Researcher: The nanobody covers a mostly helical face of Burkholderia excisionase, taking in the N-terminal helix, the glycine turn after it and part of a later helix.

The target sequence is MNLIETAIATAGGITAFTKALNARIEKPVTYQAVRKWAAKGHLPRTEWTGETHYAAAIESITDQKVAKIDLLASLPGTSL

The starting nanobody is QVQLVESGGGLVQAGGSLRLSCAASGSISKDYFVGWYRQAPGKQRELVATIISSGGTIYADSVKGRFTISRDNAKNTVYLQMNSLKPEDTAVYYCRHGDLYGYGESDYWGQGTQVTVSS

Here is the predicted structure of the unmutated complex.
Amino acid sequence: MNLIETAIATAGGITAFTKALNARIEKPVTYQAVRKWAAKGHLPRTEWTGETHYAAAIESITDQKVAKIDLLASLPGTSL
Amino acid sequence: QVQLVESGGGLVQAGGSLRLSCAASGSISKDYFVGWYRQAPGKQRELVATIISSGGTIYADSVKGRFTISRDNAKNTVYLQMNSLKPEDTAVYYCRHGDLYGYGESDYWGQGTQVTVSS
Repeated sequence: MNLIETAIATAGGITAFTKALNARIEKPVTYQAVRKWAAKGHLPRTEWTGETHYAAAIESITDQKVAKIDLLASLPGTSL
Repeated sequence: QVQLVESGGGLVQAGGSLRLSCAASGSISKDYFVGWYRQAPGKQRELVATIISSGGTIYADSVKGRFTISRDNAKNTVYLQMNSLKPEDTAVYYCRHGDLYGYGESDYWGQGTQVTVSS
């Protein structure tokens, strides 16, 4: 299941999702970044390094319907 | 240009079931979502369930375990199976068809179908 696409749909589409996300994070992201996450089905590596907190923001946007723990359970592509 | 036709609403006793249908016609985005929303008198419209083109589903907590959203791609139709209906489920139910990625201009709403659950 693509949890990023699910979160976008829950928020009512990419515009609503990205605006809501940017209201909850320090450095705003572009629609292109969000589209990239959705295409890959996972968040960027910075979520696992602790540099960014997109998973927590997405959980809040979706009223816990897409859980932070589930978003973080999806490993990004190999960091190797 | 998408047209959405909802059907399947009506009057039903508490504990009963209804199946809502949302038939879409016209040019549909490849990467879409379909949502069922409801609005009771004097209340704000709320999300009930959504399904995305890749098959993911999400439900409002108030309907989990009772409602099931599903899709028939051959008919371009999305269904909402509503079981164990309660009077608080009484509302006008709207189907919404939207584009996940915003490449197309496609945010369409149906006219709504009334669901009334009597005690």

What meets what?

Modeller: Numbering runs sequentially along each chain, not by an antibody scheme. The binder's CDR1 and CDR2 lie along the first helix, and framework L47 rests on target T10. CDR3 reaches from that helix to target I14, R35 and A38. Every structure and every verdict on binding here is a prediction from modelling, not a measurement.

Researcher: Take F33→Y + S54→F. Binder F33 lies against target A9, G12 and G13, and S54 hydrogen-bonds to target E5.

Modeller: The pair is predicted to be very harmful, and no reliable pose emerges. Both side chains grow, so crowding is plausible, but either could be responsible.

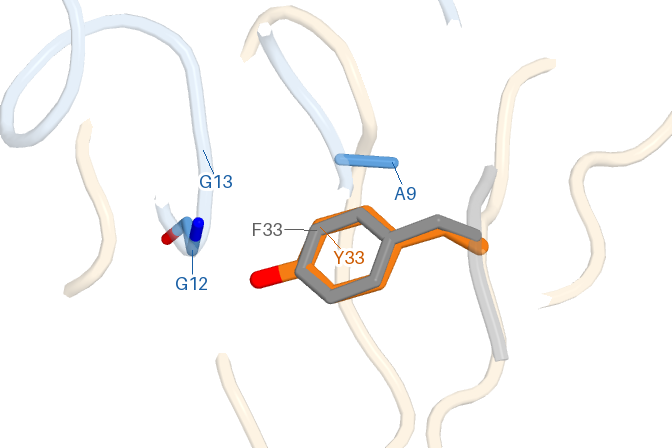
F33→Y beside target A9, G12 and G13, with the old side chain gray, the new one orange and target residues blue. Here and below, any dashes link polar atoms that lie close in one sampled model; some don't hold up in repeat predictions, and the text doesn't count them.

Researcher: What about G56→L + Y59→W? These CDR2 residues only graze target M1 and K65, respectively.

Modeller: This variant ranks lower. L56 settles against target M1 and N2, while W59 still just brushes K65. CDR3 gains hydrogen bonds to target T15, but S54 loses its bond to E5 and F33 leaves G13. The added contacts apparently don't pay for the rearrangement.

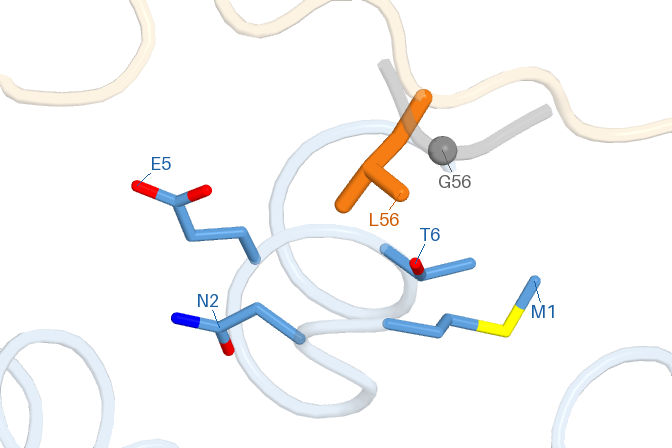
G56→L with target M1, N2, E5 and T6.

Researcher: In F33→D + R96→G, both old residues touch target G12, and R96 hydrogen-bonds to its backbone.

Modeller: That is predicted to destabilize the complex severely, leaving no trustworthy pose. The glycine turn probably needs covering, and these short replacements offer little cover.

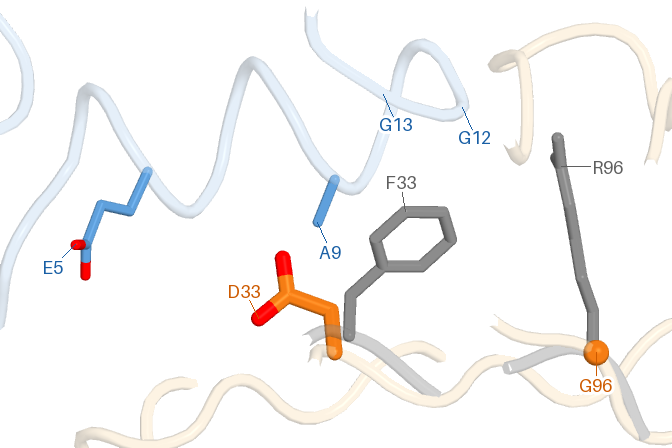
F33→D + R96→G laid onto the parent's pose, with target E5, A9, G12 and G13.

Researcher: And F33→G + Y103→D? F33 covers that turn, and binder Y103 leans on target R35.

Modeller: It ranks far lower, with no dependable placement. Removing two aromatic rings may cost too much contact surface, though their shares can't be separated.

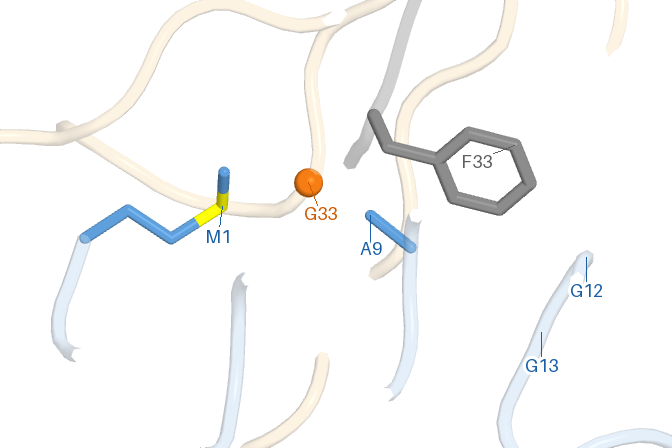
F33→G with target M1, A9, G12 and G13.

Researcher: How does T50→Q + R96→D fare? T50 skims target A9, and R96 bonds to the G12 backbone.

Modeller: The combination is predicted to be very harmful, and its pose is uncertain. Aspartate can't donate a hydrogen bond to a backbone carbonyl as arginine can, and the longer glutamine may also fit poorly.

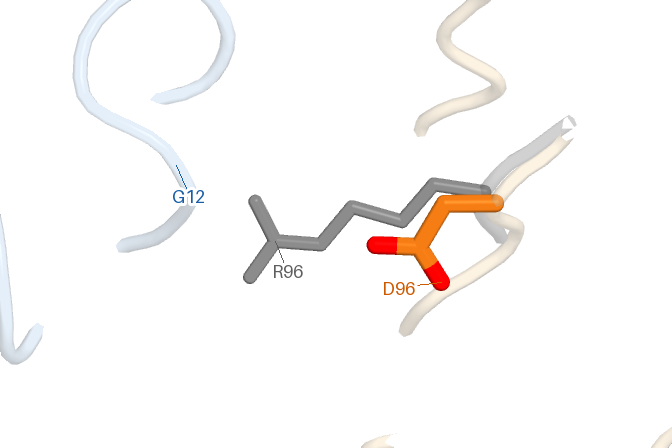
R96→D laid onto the parent's pose, with target G12.

Researcher: Consider Y59→I + Y103→E. Y59 hardly reaches target K65, while Y103 rests against target R35.

Modeller: This variant ranks higher and becomes the parent sequence. I59 has no steady contact, and E103 lies against target Y31. Binder L47 gains target K65 and Y101 gains I14, while R96 lets go of G12 and F33 of G13. Glutamate may suit the positive surroundings of R35, although no salt bridge appears and neither mutation is isolated.

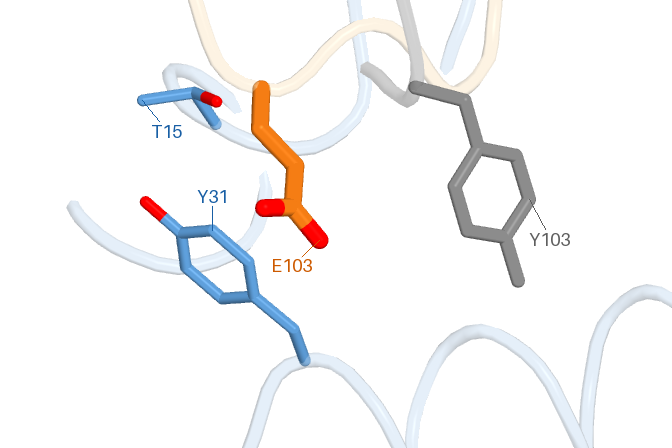
Y103→E with target T15 and Y31, the old binder laid onto the new pose.

Researcher: What of E103→Y + E105→D? E103 touches target Y31, and E105 has no lasting contact.

Modeller: It is predicted to be harmful. Y103 returns to target R35 and R96 regains its G12 bond, but the contacts of L47 with K65 and Y101 with I14 disappear. That suggests glutamate at 103 contributed to the earlier gain, though D105, still away from the target, could act indirectly.

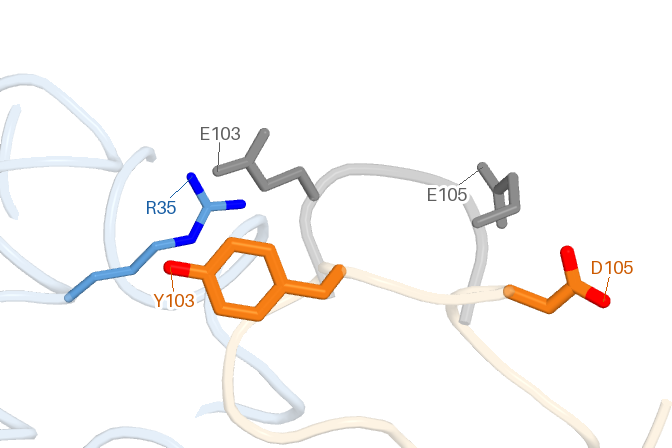
E103→Y + E105→D with target R35, the old binder laid onto the new pose.

Researcher: Take I52→R + T57→M in CDR2. I52 sits against target E5, and T57 grazes target M1.

Modeller: The variant ranks far lower and finds no convincing pose. Arginine might seem a natural partner for E5, but it may be too long for a spot so close to the helix.

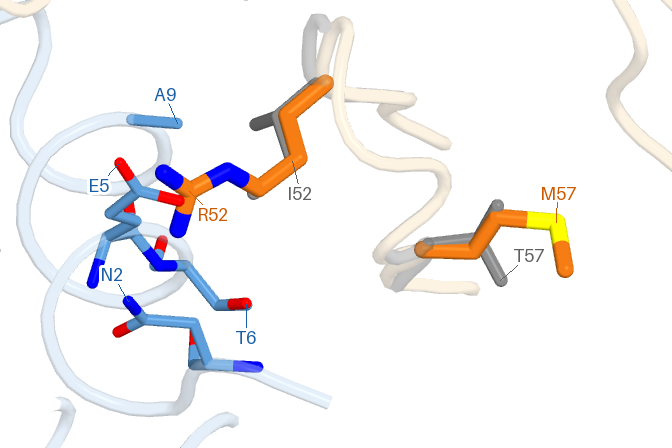
I52→R + T57→M laid onto the parent's pose, with target N2, E5, T6 and A9.

Researcher: And I58→A + L100→M? I58 contacts target T6 and K65. L100 lies on target I8 and A9, and its backbone hydrogen-bonds to that of I14.

Modeller: The pair is predicted to be harmless, ranking about level, so the parent sequence stays. A58 only brushes target T6, T10 and K65. M100 keeps leucine's contacts and adds E5, while S54 loses its E5 bond and E103 leaves Y31. Either both substitutions are tolerated or their effects cancel.

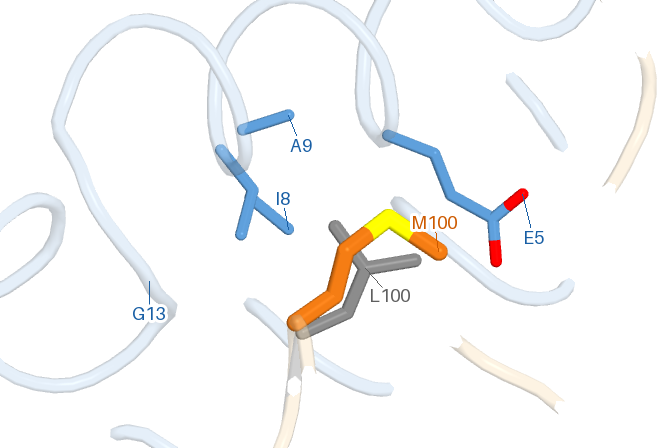
L100→M with target E5, I8, A9 and G13.

Researcher: What about I58→D + L100→I, replacing the same contacts with target T6 and K65, and with I8, A9 and I14?

Modeller: This is predicted to destabilize the complex greatly, with no reliable pose. Burying a charge against T6 could be costly even with K65 nearby, but this variant alone can't assign the blame.

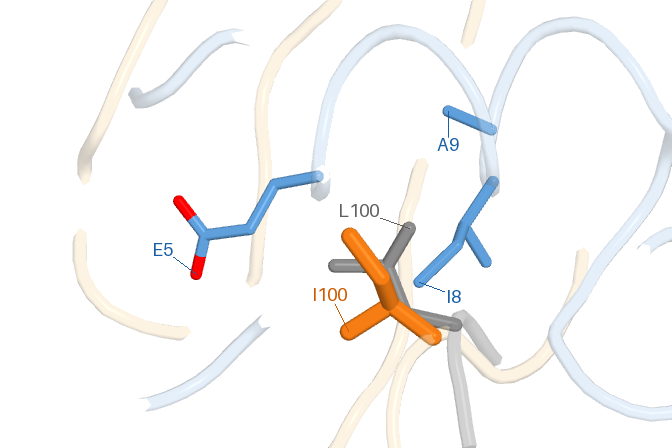
L100→I with target E5, I8 and A9.

Researcher: Consider F33→Y + I52→L. F33 now covers target A9 and G12, and I52 meets target E5.

Modeller: It ranks lower. Y33 adds a hydrogen bond to the G12 backbone and L52 spreads onto T6 and A9, while S54 loses its E5 bond. The contacts don't clearly explain the drop.

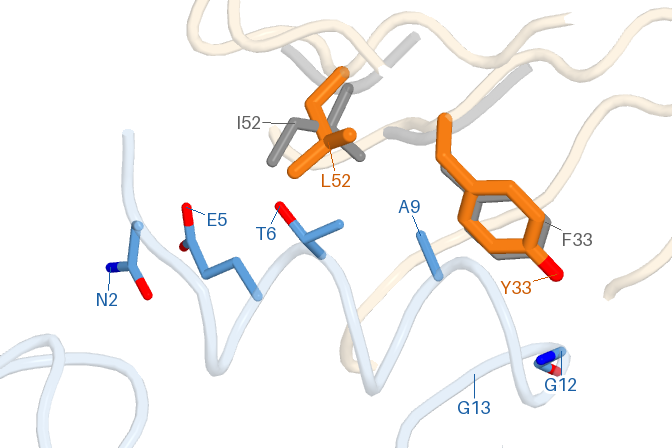
F33→Y + I52→L with target N2, E5, T6, A9, G12 and G13.

Researcher: How about Y101→L + D107→G? Y101 hydrogen-bonds to target E5 and lies against I14, R35 and A38. D107 skims target G12.

Modeller: The prediction is that this is very harmful. L101 makes only a backbone hydrogen bond to R35, and G107 has no steady contact. Even a new salt bridge from E103 to R35 and new bonds to G12 and T15 don't compensate. Tyrosine probably matters because its ring fills the space between the helices while its hydroxyl reaches E5.

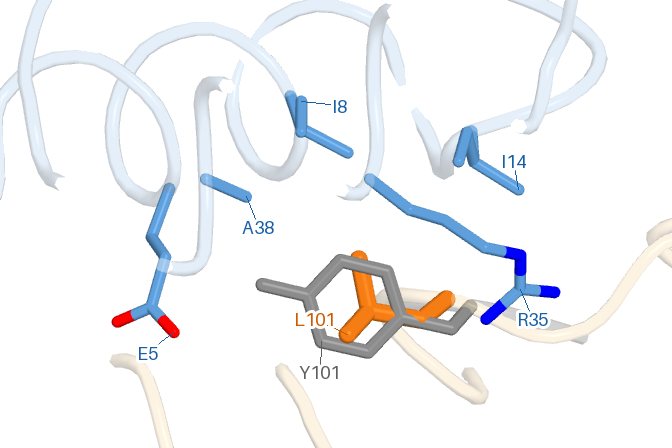
Y101→L with target E5, I8, I14, R35 and A38.

Researcher: And F33→L + I52→P, where the old residues rest on target A9 and G12, and on E5?

Modeller: That ranks far lower, without a credible pose. Leucine lacks the flat face that could suit a glycine turn, and proline may distort CDR2.

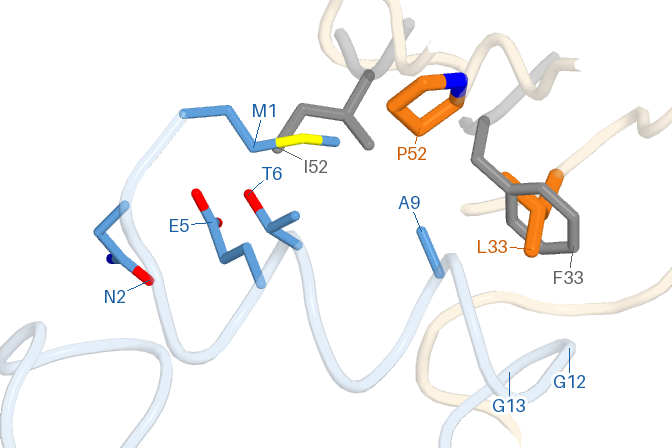
F33→L + I52→P with target M1, N2, E5, T6, A9, G12 and G13.

Researcher: Take G56→V + L100→H. G56 is just within reach of target M1, and L100 lies on target I8 and A9.

Modeller: A large destabilization is predicted, and the pose is unresolved. A polar ring may suit that hydrophobic patch poorly, and valine could strain a turn built around glycine.

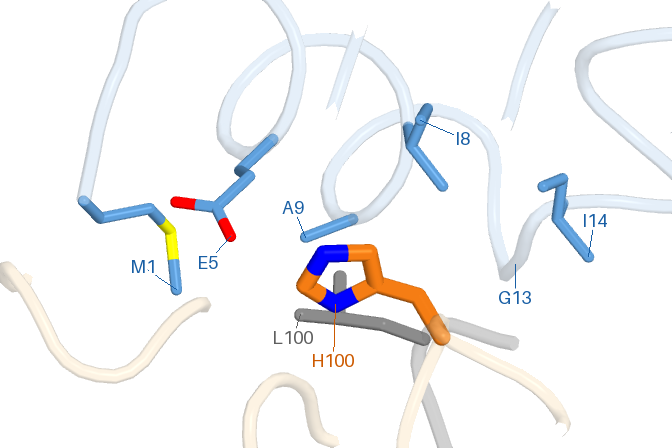
L100→H with target M1, E5, I8, A9, G13 and I14.

Researcher: What of I52→F + S54→T? Both old residues meet target E5, the serine through a hydrogen bond.

Modeller: The variant ranks much lower and has no dependable pose. Threonine keeps a hydroxyl, so I suspect added bulk beside the helix, from either mutation.

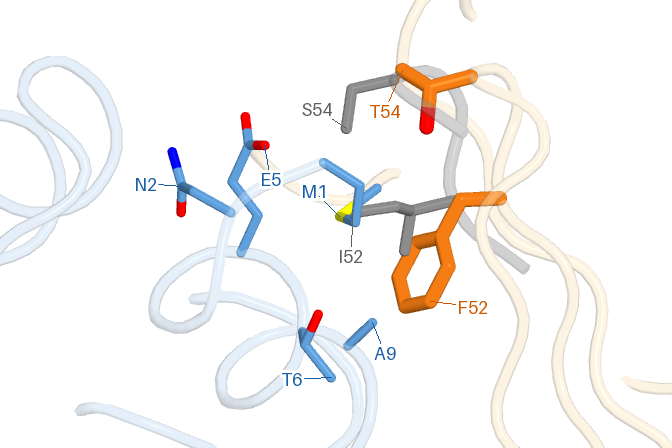
I52→F + S54→T with target M1, N2, E5, T6 and A9.

Researcher: Consider S54→Y + L100→V, altering the serine bonded to target E5 and the leucine on I8 and A9.

Modeller: These are predicted to be very harmful together, again with no firm placement. A ring at 54 may not fit, echoing the phenylalanine variant, and valine may be too short for the patch.

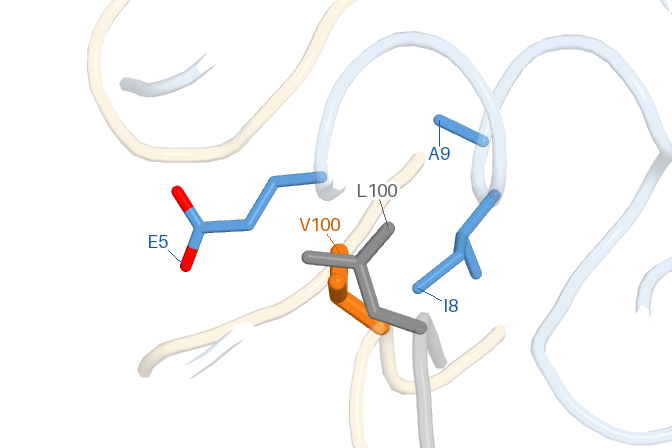
L100→V with target E5, I8 and A9.

Researcher: And I58→L + Y101→I? I58 touches target T6 and K65, while Y101 spans E5, I14, R35 and A38.

Modeller: It ranks far lower, and no pose is convincing. As with leucine at 101, losing the ring and hydroxyl is a likely cause, though L58 may contribute.

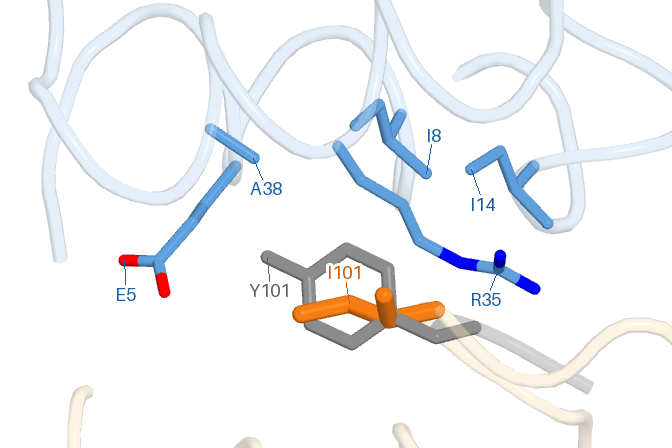
Y101→I with target E5, I8, I14, R35 and A38.

Researcher: How does I58→A + L100→I fare? I58 meets target T6 and K65, and L100 meets I8, A9 and the I14 backbone.

Modeller: The pair is predicted to stabilize the complex and becomes the parent sequence. A58 lightly touches T6, T10 and K65. I100 lies against E5 and I8 and keeps the backbone bond to I14. R96 regains G12, while S54 loses its E5 bond.

Earlier variants separate the effects. With A58 present, isoleucine at 100 ranks above methionine, perhaps because its branched shape steadies the backbone pairing. With I100 present, alanine at 58 ranks far above aspartate, which points to aspartate as the problem there.

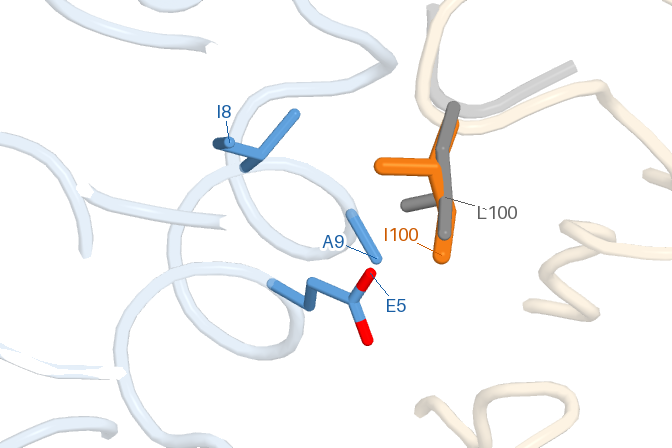
L100→I with target E5, I8 and A9.

Researcher: What about R96→D + E103→N? R96 hydrogen-bonds to the target's G12 backbone, and E103 now hydrogen-bonds to target Y31.

Modeller: This is predicted to be very harmful, with no reliable pose. Aspartate can't replace arginine's reach or donor groups, and asparagine may fall short of Y31. Every replacement of R96 accompanies a large drop, though always with a second mutation.

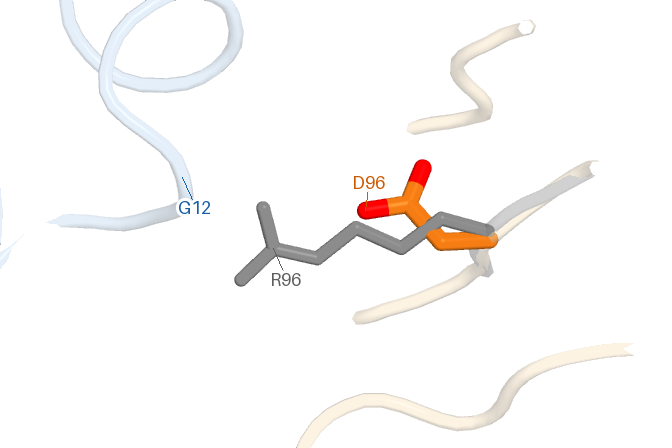
R96→D laid onto the parent's pose, with target G12.

Researcher: Which design is best overall?

Modeller: The one carrying I58→A + Y59→I + L100→I + Y103→E. It ranks far higher than the start, and its predicted interface is moderately confident.

Its sequence is QVQLVESGGGLVQAGGSLRLSCAASGSISKDYFVGWYRQAPGKQRELVATIISSGGTAIADSVKGRFTISRDNAKNTVYLQMNSLKPEDTAVYYCRHGDIYGEGESDYWGQGTQVTVSS

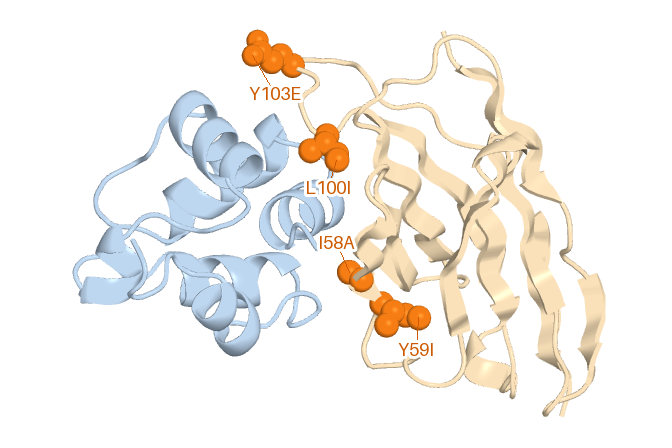
The whole final complex, target pale blue and binder pale orange, with side chains that differ from the start as orange spheres.

Researcher: So what does this target want from a binder?

Modeller: The predictions favor close cover of the first helix and glycine turn, using binder F33 on target A9 and G12, I52 on E5 and T6, L47 on T10 and K65, and R96 bonded to the G12 backbone. In CDR3 they favor isoleucine at 100 against target I8, its backbone paired with I14, then tyrosine at 101 bridging E5 to I14, R35 and A38, and glutamate at 103 reaching Y31. Alanine suffices at 58, and the S54 hydrogen bond appears dispensable.

They disfavor aspartate at 58 and, less certainly because the mutations come in pairs, extra bulk at 52, 54 or 56, histidine or valine at 100, and replacing F33, R96 or Y101. Added contacts or complementary charges alone don't guarantee better predicted binding on this surface.